# Mutating a nanobody against a RelE/ParE family toxin

The target is a RelE/ParE family toxin from a type II toxin-antitoxin system of Lachnospiraceae. The site is a mostly helical surface that mixes aromatic and charged side chains.

Target sequence: MNYKIVYSPVAVADMGQAWDEIYEASVDFDIADNYIADLRAKLKTVSKCPKTGERLYYEGIFTGIYYVSHKKYSAFYRIRDGRIEVGRVLYNRSEHISIVIKSMDEE

Starting nanobody: QVQLVESGGALVQPGGSLRLSCAASGFTVSSAHSRWYRQAPGKEREWVAGMSASGKYTSYEDSVKGRFTISRDDARNTVYLQMNSLKPEDTAVYYCNVYYLGKYWGQGTQVTVSS

The two are predicted to dock like this:
Amino acid sequence: MNYKIVYSPVAVADMGQAWDEIYEASVDFDIADNYIADLRAKLKTVSKCPKTGERLYYEGIFTGIYYVSHKKYSAFYRIRDGRIEVGRVLYNRSEHISIVIKSMDEE
Amino acid sequence: QVQLVESGGALVQPGGSLRLSCAASGFTVSSAHSRWYRQAPGKEREWVAGMSASGKYTSYEDSVKGRFTISRDDARNTVYLQMNSLKPEDTAVYYCNVYYLGKYWGQGTQVTVSS
């Protein structure tokens, strides 16, 4: 059984920003489109077993946030109620870890 | 449900202008990468124009550059294709296409350029 993948409004905006950044580097609509499509396909590869995604640690402690990566971008998600809830899509930078945690606070 | 409905296709003389509309529902057009395609009889569908979700970037097929303009109105949730200086070779069914968590297509609108 596949977990349903849902994207927060922030994650959708993040993907738009990522698209723009990829387009700025490539100057090619198809490259940017395919890059984002491949990242989303990476989420589908874990949809049966979402705990097989990479685990995000902060100061040695698992945050409860998982992620998948395609090239230089990562999609960060939580697993809730049979869903993969994607909260952020960001360029792979160490300073983004705190941004991910703050924006994806567990209730 | 994502839906796209094209309109504005018509019969027009060479040199004329048309504005095609693509009314979207089920998502916000500013969250999607928008494109126009066209398909002439007996030919494969070809890309015509594209716009990034941010609206910062637009791109056009070489044969329509300077004549066609993709735009959108976020308040009306609608994507447009302004077509000027129309030529008989622009005759085709024009399709709206978006990439919003998947690819979605409209039903198409017929543009005919004939003297």

Numbering runs sequentially along each chain, with no antibody scheme. All structures here are computer models, and every effect on binding is predicted by scoring them, not measured.

At the start, the nanobody's His33 and Ser52 lie against target Trp19, while its Arg35 forms salt bridges with target Asp30 and Asp33. CDR2 also covers target Asp20, Tyr23, Glu24 and Phe29, and CDR3 reaches target Tyr7, Asp33, Ala37 and Arg40. Each round is built on and compared with the current lead, initially this nanobody.

## The CDR2 and CDR3 ends of the interface

Round 1 tries Y57R/L101E, which ranks far worse. Tyr57 in CDR2 rests on target Asp20, Tyr23, Glu24 and Phe29 and hydrogen bonds to that glutamate. Leu101 in CDR3 touches target Tyr7 and Arg40, with a backbone hydrogen bond to the latter. The new charges look complementary, but the variant cannot be placed reliably, so they may be poor compensation for lost packing.

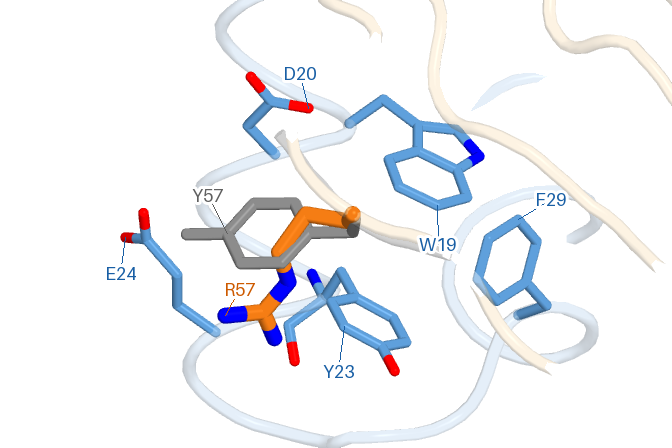
Y57R overlaid on the earlier pose near target Trp19, Asp20, Tyr23, Glu24 and Phe29, with the old side chain gray, the new one orange and target residues blue. Only one of the repeated predictions is pictured each time, with dashes for its possible hydrogen bonds; the text counts only contacts that most of the models share.

In round 2, K56R/L101G/K103E is inferior by the score. Lys56 only grazes target Asp20 and Lys103 has no steady partner, so the obvious loss is the leucine side chain beside target Tyr7 and Arg40. With three mutations and no dependable pose, that remains a guess.

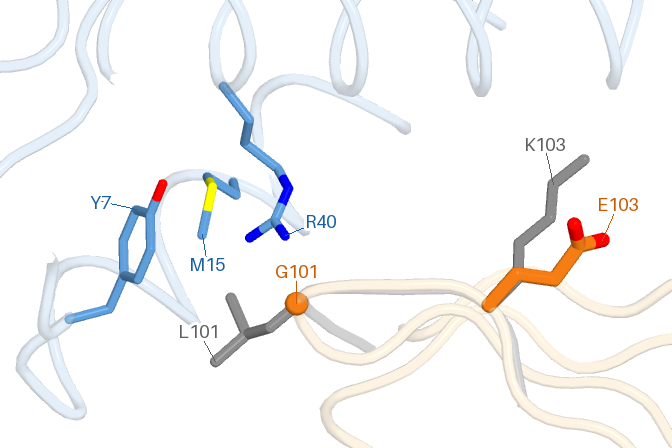
L101G and K103E overlaid on the earlier pose, with target Tyr7, Met15 and Arg40.

Round 3 makes Y57M alone and is predicted to be deleterious. Methionine is hydrophobic but has neither the flat ring nor the hydroxyl of tyrosine. The modelled complex becomes uncertain, suggesting that this lead relies on the tyrosine's packing or its hydrogen bond to target Glu24.

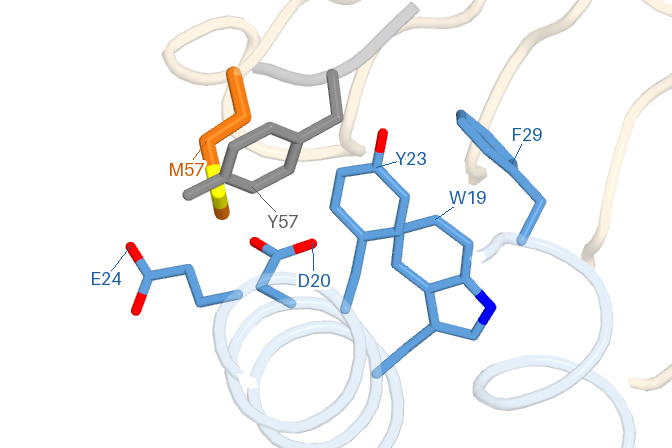
Y57M among target Trp19, Asp20, Tyr23, Glu24 and Phe29.

S31T/S59N/G102F, in round 4, ranks worse. Ser59 sits against target Phe29, whereas Ser31 and Gly102 merely brush target Val12 and Arg40, respectively. A polar amide may suit the phenyl ring poorly, but all three mutations add bulk, and there is no trustworthy pose to tell them apart.

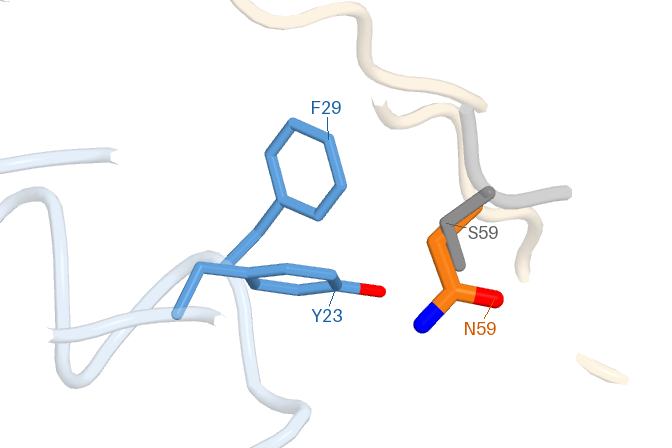
S59N beside target Tyr23 and Phe29.

Round 5 brings S52I/Y100R, which is far inferior by the score. Ser52 lies directly against target Trp19, while Tyr100 hardly reaches target Val12. A branched isoleucine could crowd the indole, although no convincing complex emerges and the new arginine may share the blame.

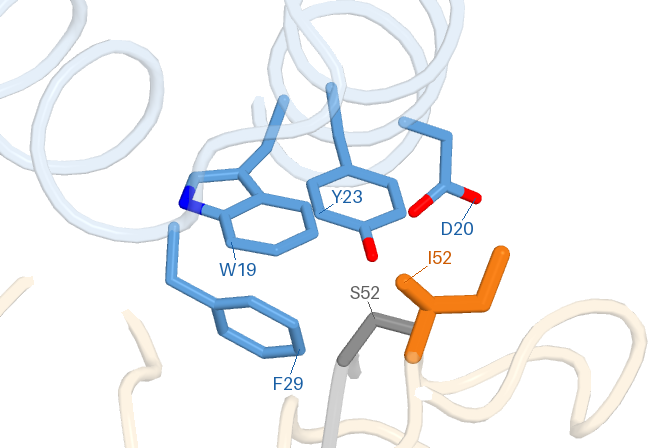
S52I with target Trp19, Asp20, Tyr23 and Phe29.

## Around target Phe29 and Arg40

In round 6, G50R/A53P/Y99D ranks better and becomes the current lead. Where Gly50 scarcely meets target Phe29, Arg50 lies along the ring and forms a salt bridge with target Asp30, which the nanobody's Arg35 gives up. Position 99 trades tyrosine packing on target Asp33 and Ala37 for an aspartate salt bridge to target Arg40.

Pro53, like the alanine before it, has no steady contact, and Lys56 gains a salt bridge to target Glu24. Improved charge pairing is a plausible explanation, but no single mutation can take the credit.

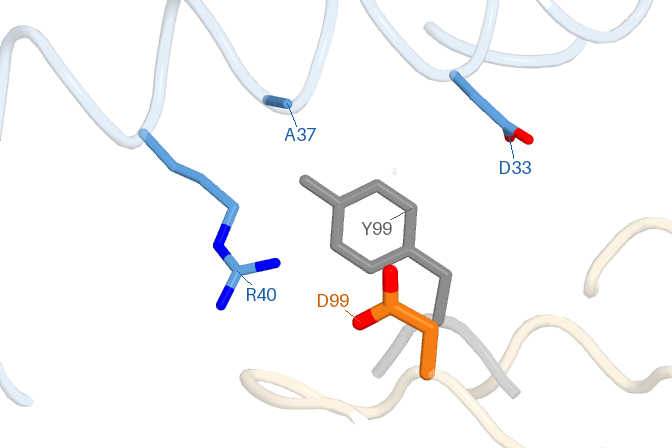
Y99D near target Asp33, Ala37 and Arg40.

Round 7, P53R/K56L/L101R, is predicted to be strongly deleterious. It removes the lysine that pairs with target Glu24 and replaces the leucine on target Tyr7 with a positive charge near target Arg40. Either could hurt, as could a long arginine at position 53, and the pose is too uncertain to decide.

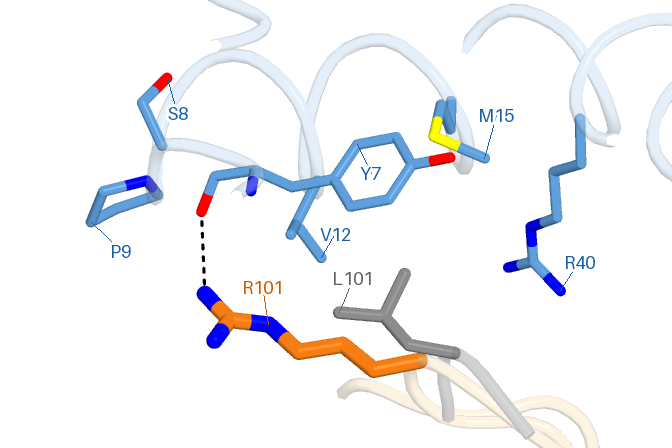
L101R near target Tyr7, Val12, Met15 and Arg40.

S59W, the only mutation in round 8, is superior by the score and is carried forward. Serine touches just target Phe29, but tryptophan spans target Trp19, Tyr23 and Phe29 and hydrogen bonds to the tyrosine. A broad ring with a polar NH seems well matched to this aromatic cluster.

The surroundings adjust too. Arg50 switches its salt bridge from target Asp30 to Asp33, Tyr100 settles on target Val12, and Leu101 packs against target Arg40, while Tyr57 loses a contact with target Trp19.

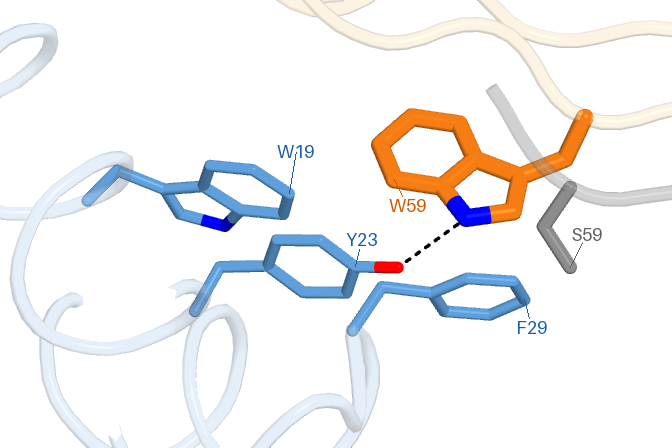
S59W with target Trp19, Tyr23 and Phe29.

## CDR1, CDR3 and the helix around target Asp33

Round 9 combines S31E/D99R/L101G and is predicted to be roughly neutral, so the lead stays. The pose shifts. Glu31 now rests on target Val12, and Arg99 packs against target Asp33 and hydrogen bonds to target Asn34, whereas Asp99 has no steady partner in the current lead. The nanobody's His33 adds contacts with target Phe29 and Asp33, including a hydrogen bond to the aspartate.

In exchange, Gly101 gives up the leucine's packing on target Tyr7, Val12 and Arg40. Arg50 also loses its salt bridge, Tyr57 leaves target Tyr23, and Tyr100 leaves target Val12. Gains and losses appear to cancel.

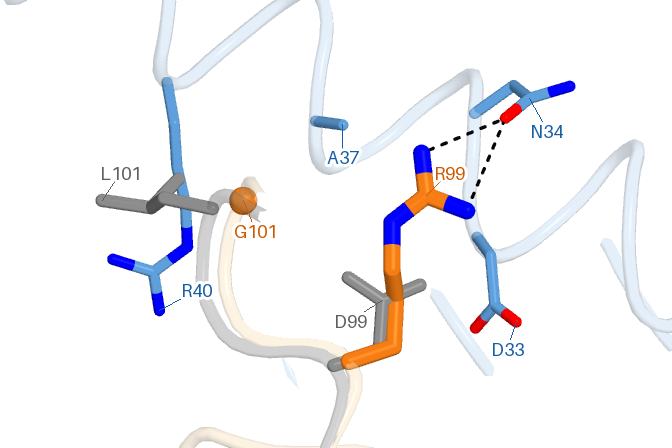
L101G and D99R near target Asp33, Asn34, Ala37 and Arg40, with the old binder overlaid on the new pose.

In round 10, S31E/Y57M/D99R ranks better and takes over as the lead. The pose again shifts, and Glu31, Arg99 and His33 gain the same contacts as in round 9. Met57 lies across target Trp19, Asp20 and Tyr23, without the tyrosine's hydrogen bond to target Glu24. The salt bridges of Arg50 and Lys56 go, as does Tyr100's packing on target Val12.

Y57M on its own ranks worse in round 3, so its effect probably depends on its neighbors, perhaps Trp59 or the shifted pose. This variant also keeps Leu101, so the comparison with round 9 does not isolate the methionine.

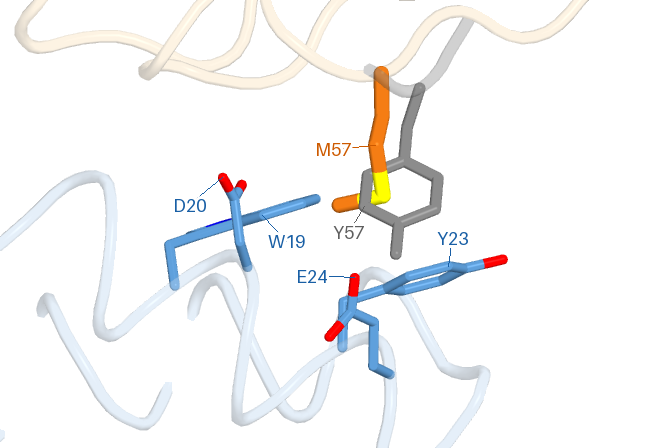
Y57M with target Trp19, Asp20, Tyr23 and Glu24.

R50P/Y100L, in round 11, is far inferior by the score. In the lead, Arg50 leans on target Phe29 and Tyr100 on target Arg40. Proline may distort the strand entering CDR2, and leucine offers the target's arginine no aromatic face. Both ideas are inferences, since the variant has no well-defined pose.

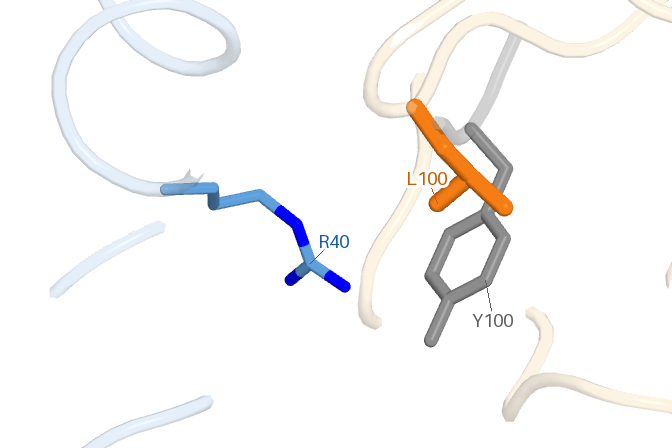
Y100L beside target Arg40.

## The surface facing target Trp19

Round 12 tests P53R alone, and it ranks far worse. Pro53 by now sits against target Trp19, and with arginine there the complex cannot be modelled with confidence. The spot probably favors a compact residue, such as proline or the original alanine, and proline may also steady the loop. The same mutation could have contributed in round 7.

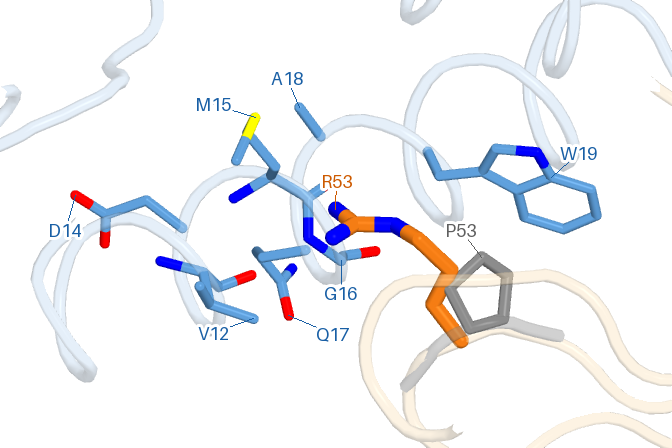
P53R overlaid on the earlier pose, near target Val12, Met15, Gly16, Gln17 and Trp19.

For round 13, H33R/S52I is predicted to be strongly deleterious. Both original residues touch target Trp19, and the histidine also meets target Phe29 and hydrogen bonds to target Asp33. Arginine might pair with that aspartate in principle, but no reliable pose results, possibly because this closely packed area lacks room for the larger pair.

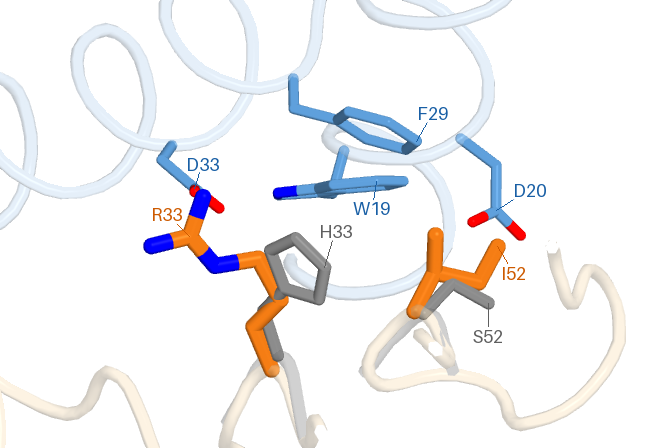
H33R and S52I overlaid on the earlier pose, with target Trp19, Asp20, Phe29 and Asp33.

W59E ranks far worse in round 14. Glutamate still hydrogen bonds to target Tyr23 and touches target Phe29, but the tryptophan's packing on target Trp19 and Tyr23 is gone. Met57 picks up target Glu24 and Phe29, while His33, Lys56 and Leu101 lose contacts with target Trp19, Gln17 and Arg40, respectively. Since a hydrogen bond survives, the value of Trp59 likely lies in its large aromatic surface, though an added negative charge near an acidic helix may also cost something.

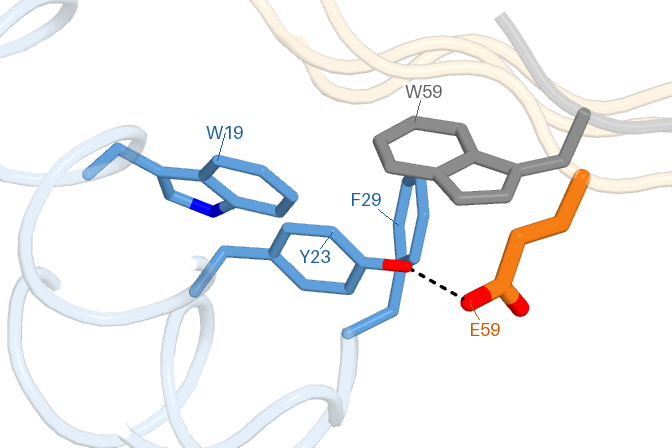
W59E with target Trp19, Tyr23 and Phe29.

Round 15, H33V/S52L/K56T, is far inferior by the score. Valine cannot reproduce the histidine's hydrogen bond to target Asp33, leucine adds bulk beside target Trp19, and threonine is probably too short to keep the lysine's hydrogen bond to target Gln17. The placement is unreliable, so their shares are unknown.

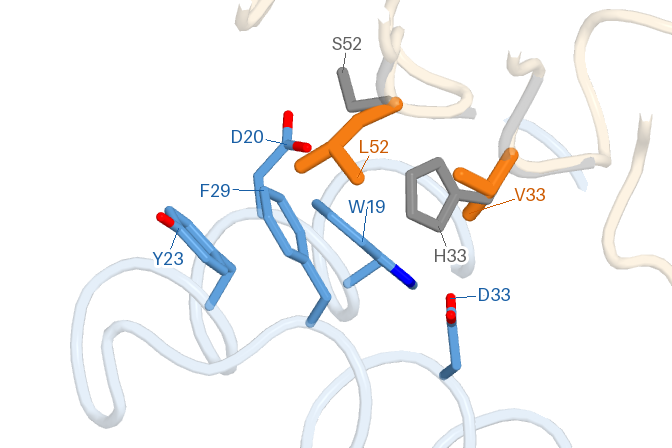
H33V and S52L overlaid on the earlier pose, with target Trp19, Asp20, Tyr23, Phe29 and Asp33.

In round 16, S54A/M57I/L101P ranks far worse. Ser54 sits against target Gly16 and hydrogen bonds to target Asp20, and alanine lacks its hydroxyl. Isoleucine may follow the helix surface less well than flexible methionine, and proline constrains the CDR3 backbone near target Arg40. Any of these could explain why no credible pose is found.

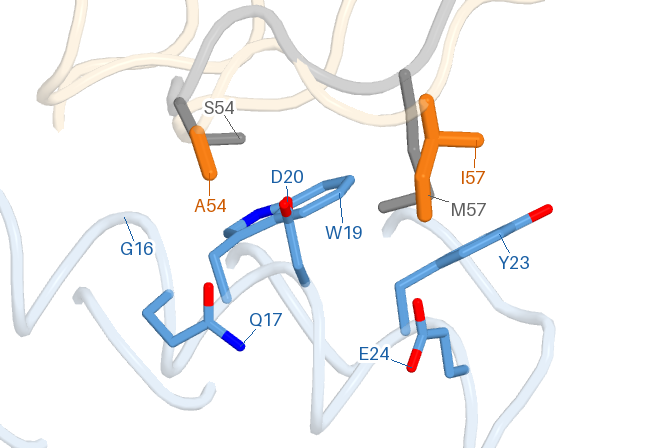
M57I and S54A along target Gly16, Gln17, Trp19, Asp20, Tyr23 and Glu24.

## The rim and the center of the site

Round 17 introduces S30E/L101G, which is predicted to be beneficial and becomes the lead. Glu30, like the serine, only skims target Val12. Gly101 drops the leucine's packing on target Arg40 and just brushes target Ala37, and Lys56 loses its hydrogen bond to target Gln17. The contacts do not explain the gain. Leu101 has already left target Tyr7 and Val12 by this stage, which may make it easier to spare than in rounds 2 and 9.

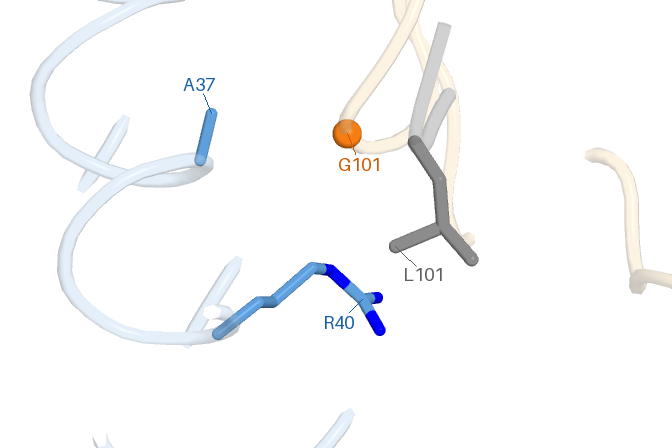
L101G near target Ala37 and Arg40.

S52E, in round 18, is far inferior by the score. It puts a longer, charged side chain where serine meets target Trp19, close to target Asp20, and the model no longer settles on a pose. Charge repulsion may contribute, but crowding would also account for the isoleucine and leucine variants, although those carry other mutations.

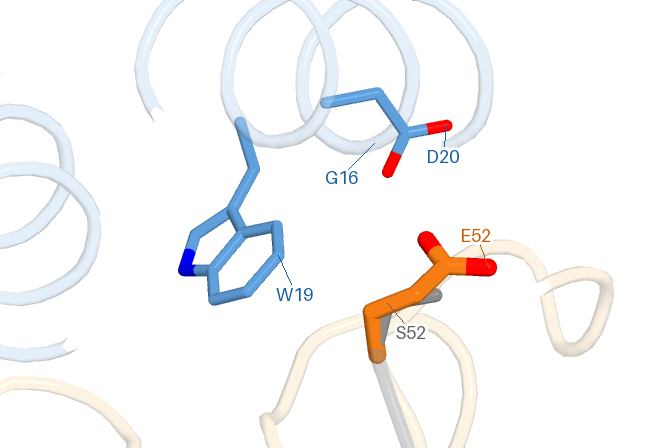
S52E overlaid on the earlier pose, with target Gly16, Trp19 and Asp20.

## The whole interface

The best design overall is the round 17 lead, which ranks far better than the start and has a confidently predicted interface. It carries S30E/S31E/G50R/A53P/Y57M/S59W/Y99R/L101G.

Final sequence: QVQLVESGGALVQPGGSLRLSCAASGFTVEEAHSRWYRQAPGKEREWVARMSPSGKMTWYEDSVKGRFTISRDDARNTVYLQMNSLKPEDTAVYYCNVRYGGKYWGQGTQVTVSS

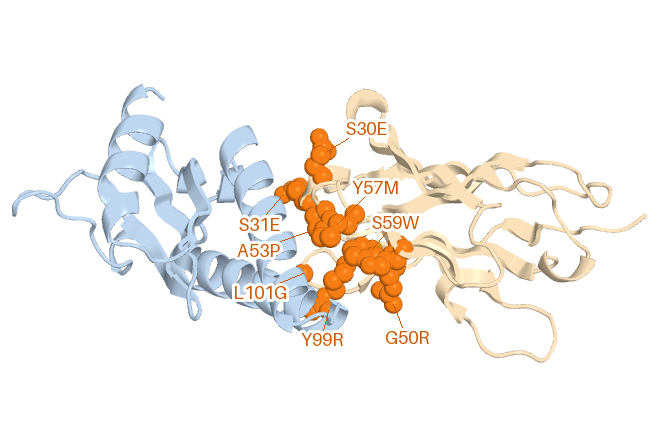
The final complex, with the target pale blue, the binder pale orange and side chains that differ from the start as orange spheres.

The predictions favor a binder that covers the target's aromatic cluster of Trp19, Tyr23 and Phe29. Tryptophan at binder position 59 has the clearest support, from two single mutations. Around it, His33, a small Ser52, a compact Pro53 and a flexible Met57 enclose target Trp19, while Arg50 lies on target Phe29.

Polar partners complete the modelled interface, though their individual contributions are not isolated. Ser54 hydrogen bonds to target Asp20, and His33, Arg35 and Arg99 converge on target Asp33, with Arg99 also bonding to target Asn34. Glu31 touches target Val12 and forms a salt bridge with target Arg40, against which Tyr100 rests.

The predictions disfavor larger side chains at position 52, arginine at 53 and glutamate at 59, and every combination that replaces His33 or Tyr100 ranks far worse. Positions 57 and 101 appear to depend on context, so mutations there are worth reassessing whenever the pose moves.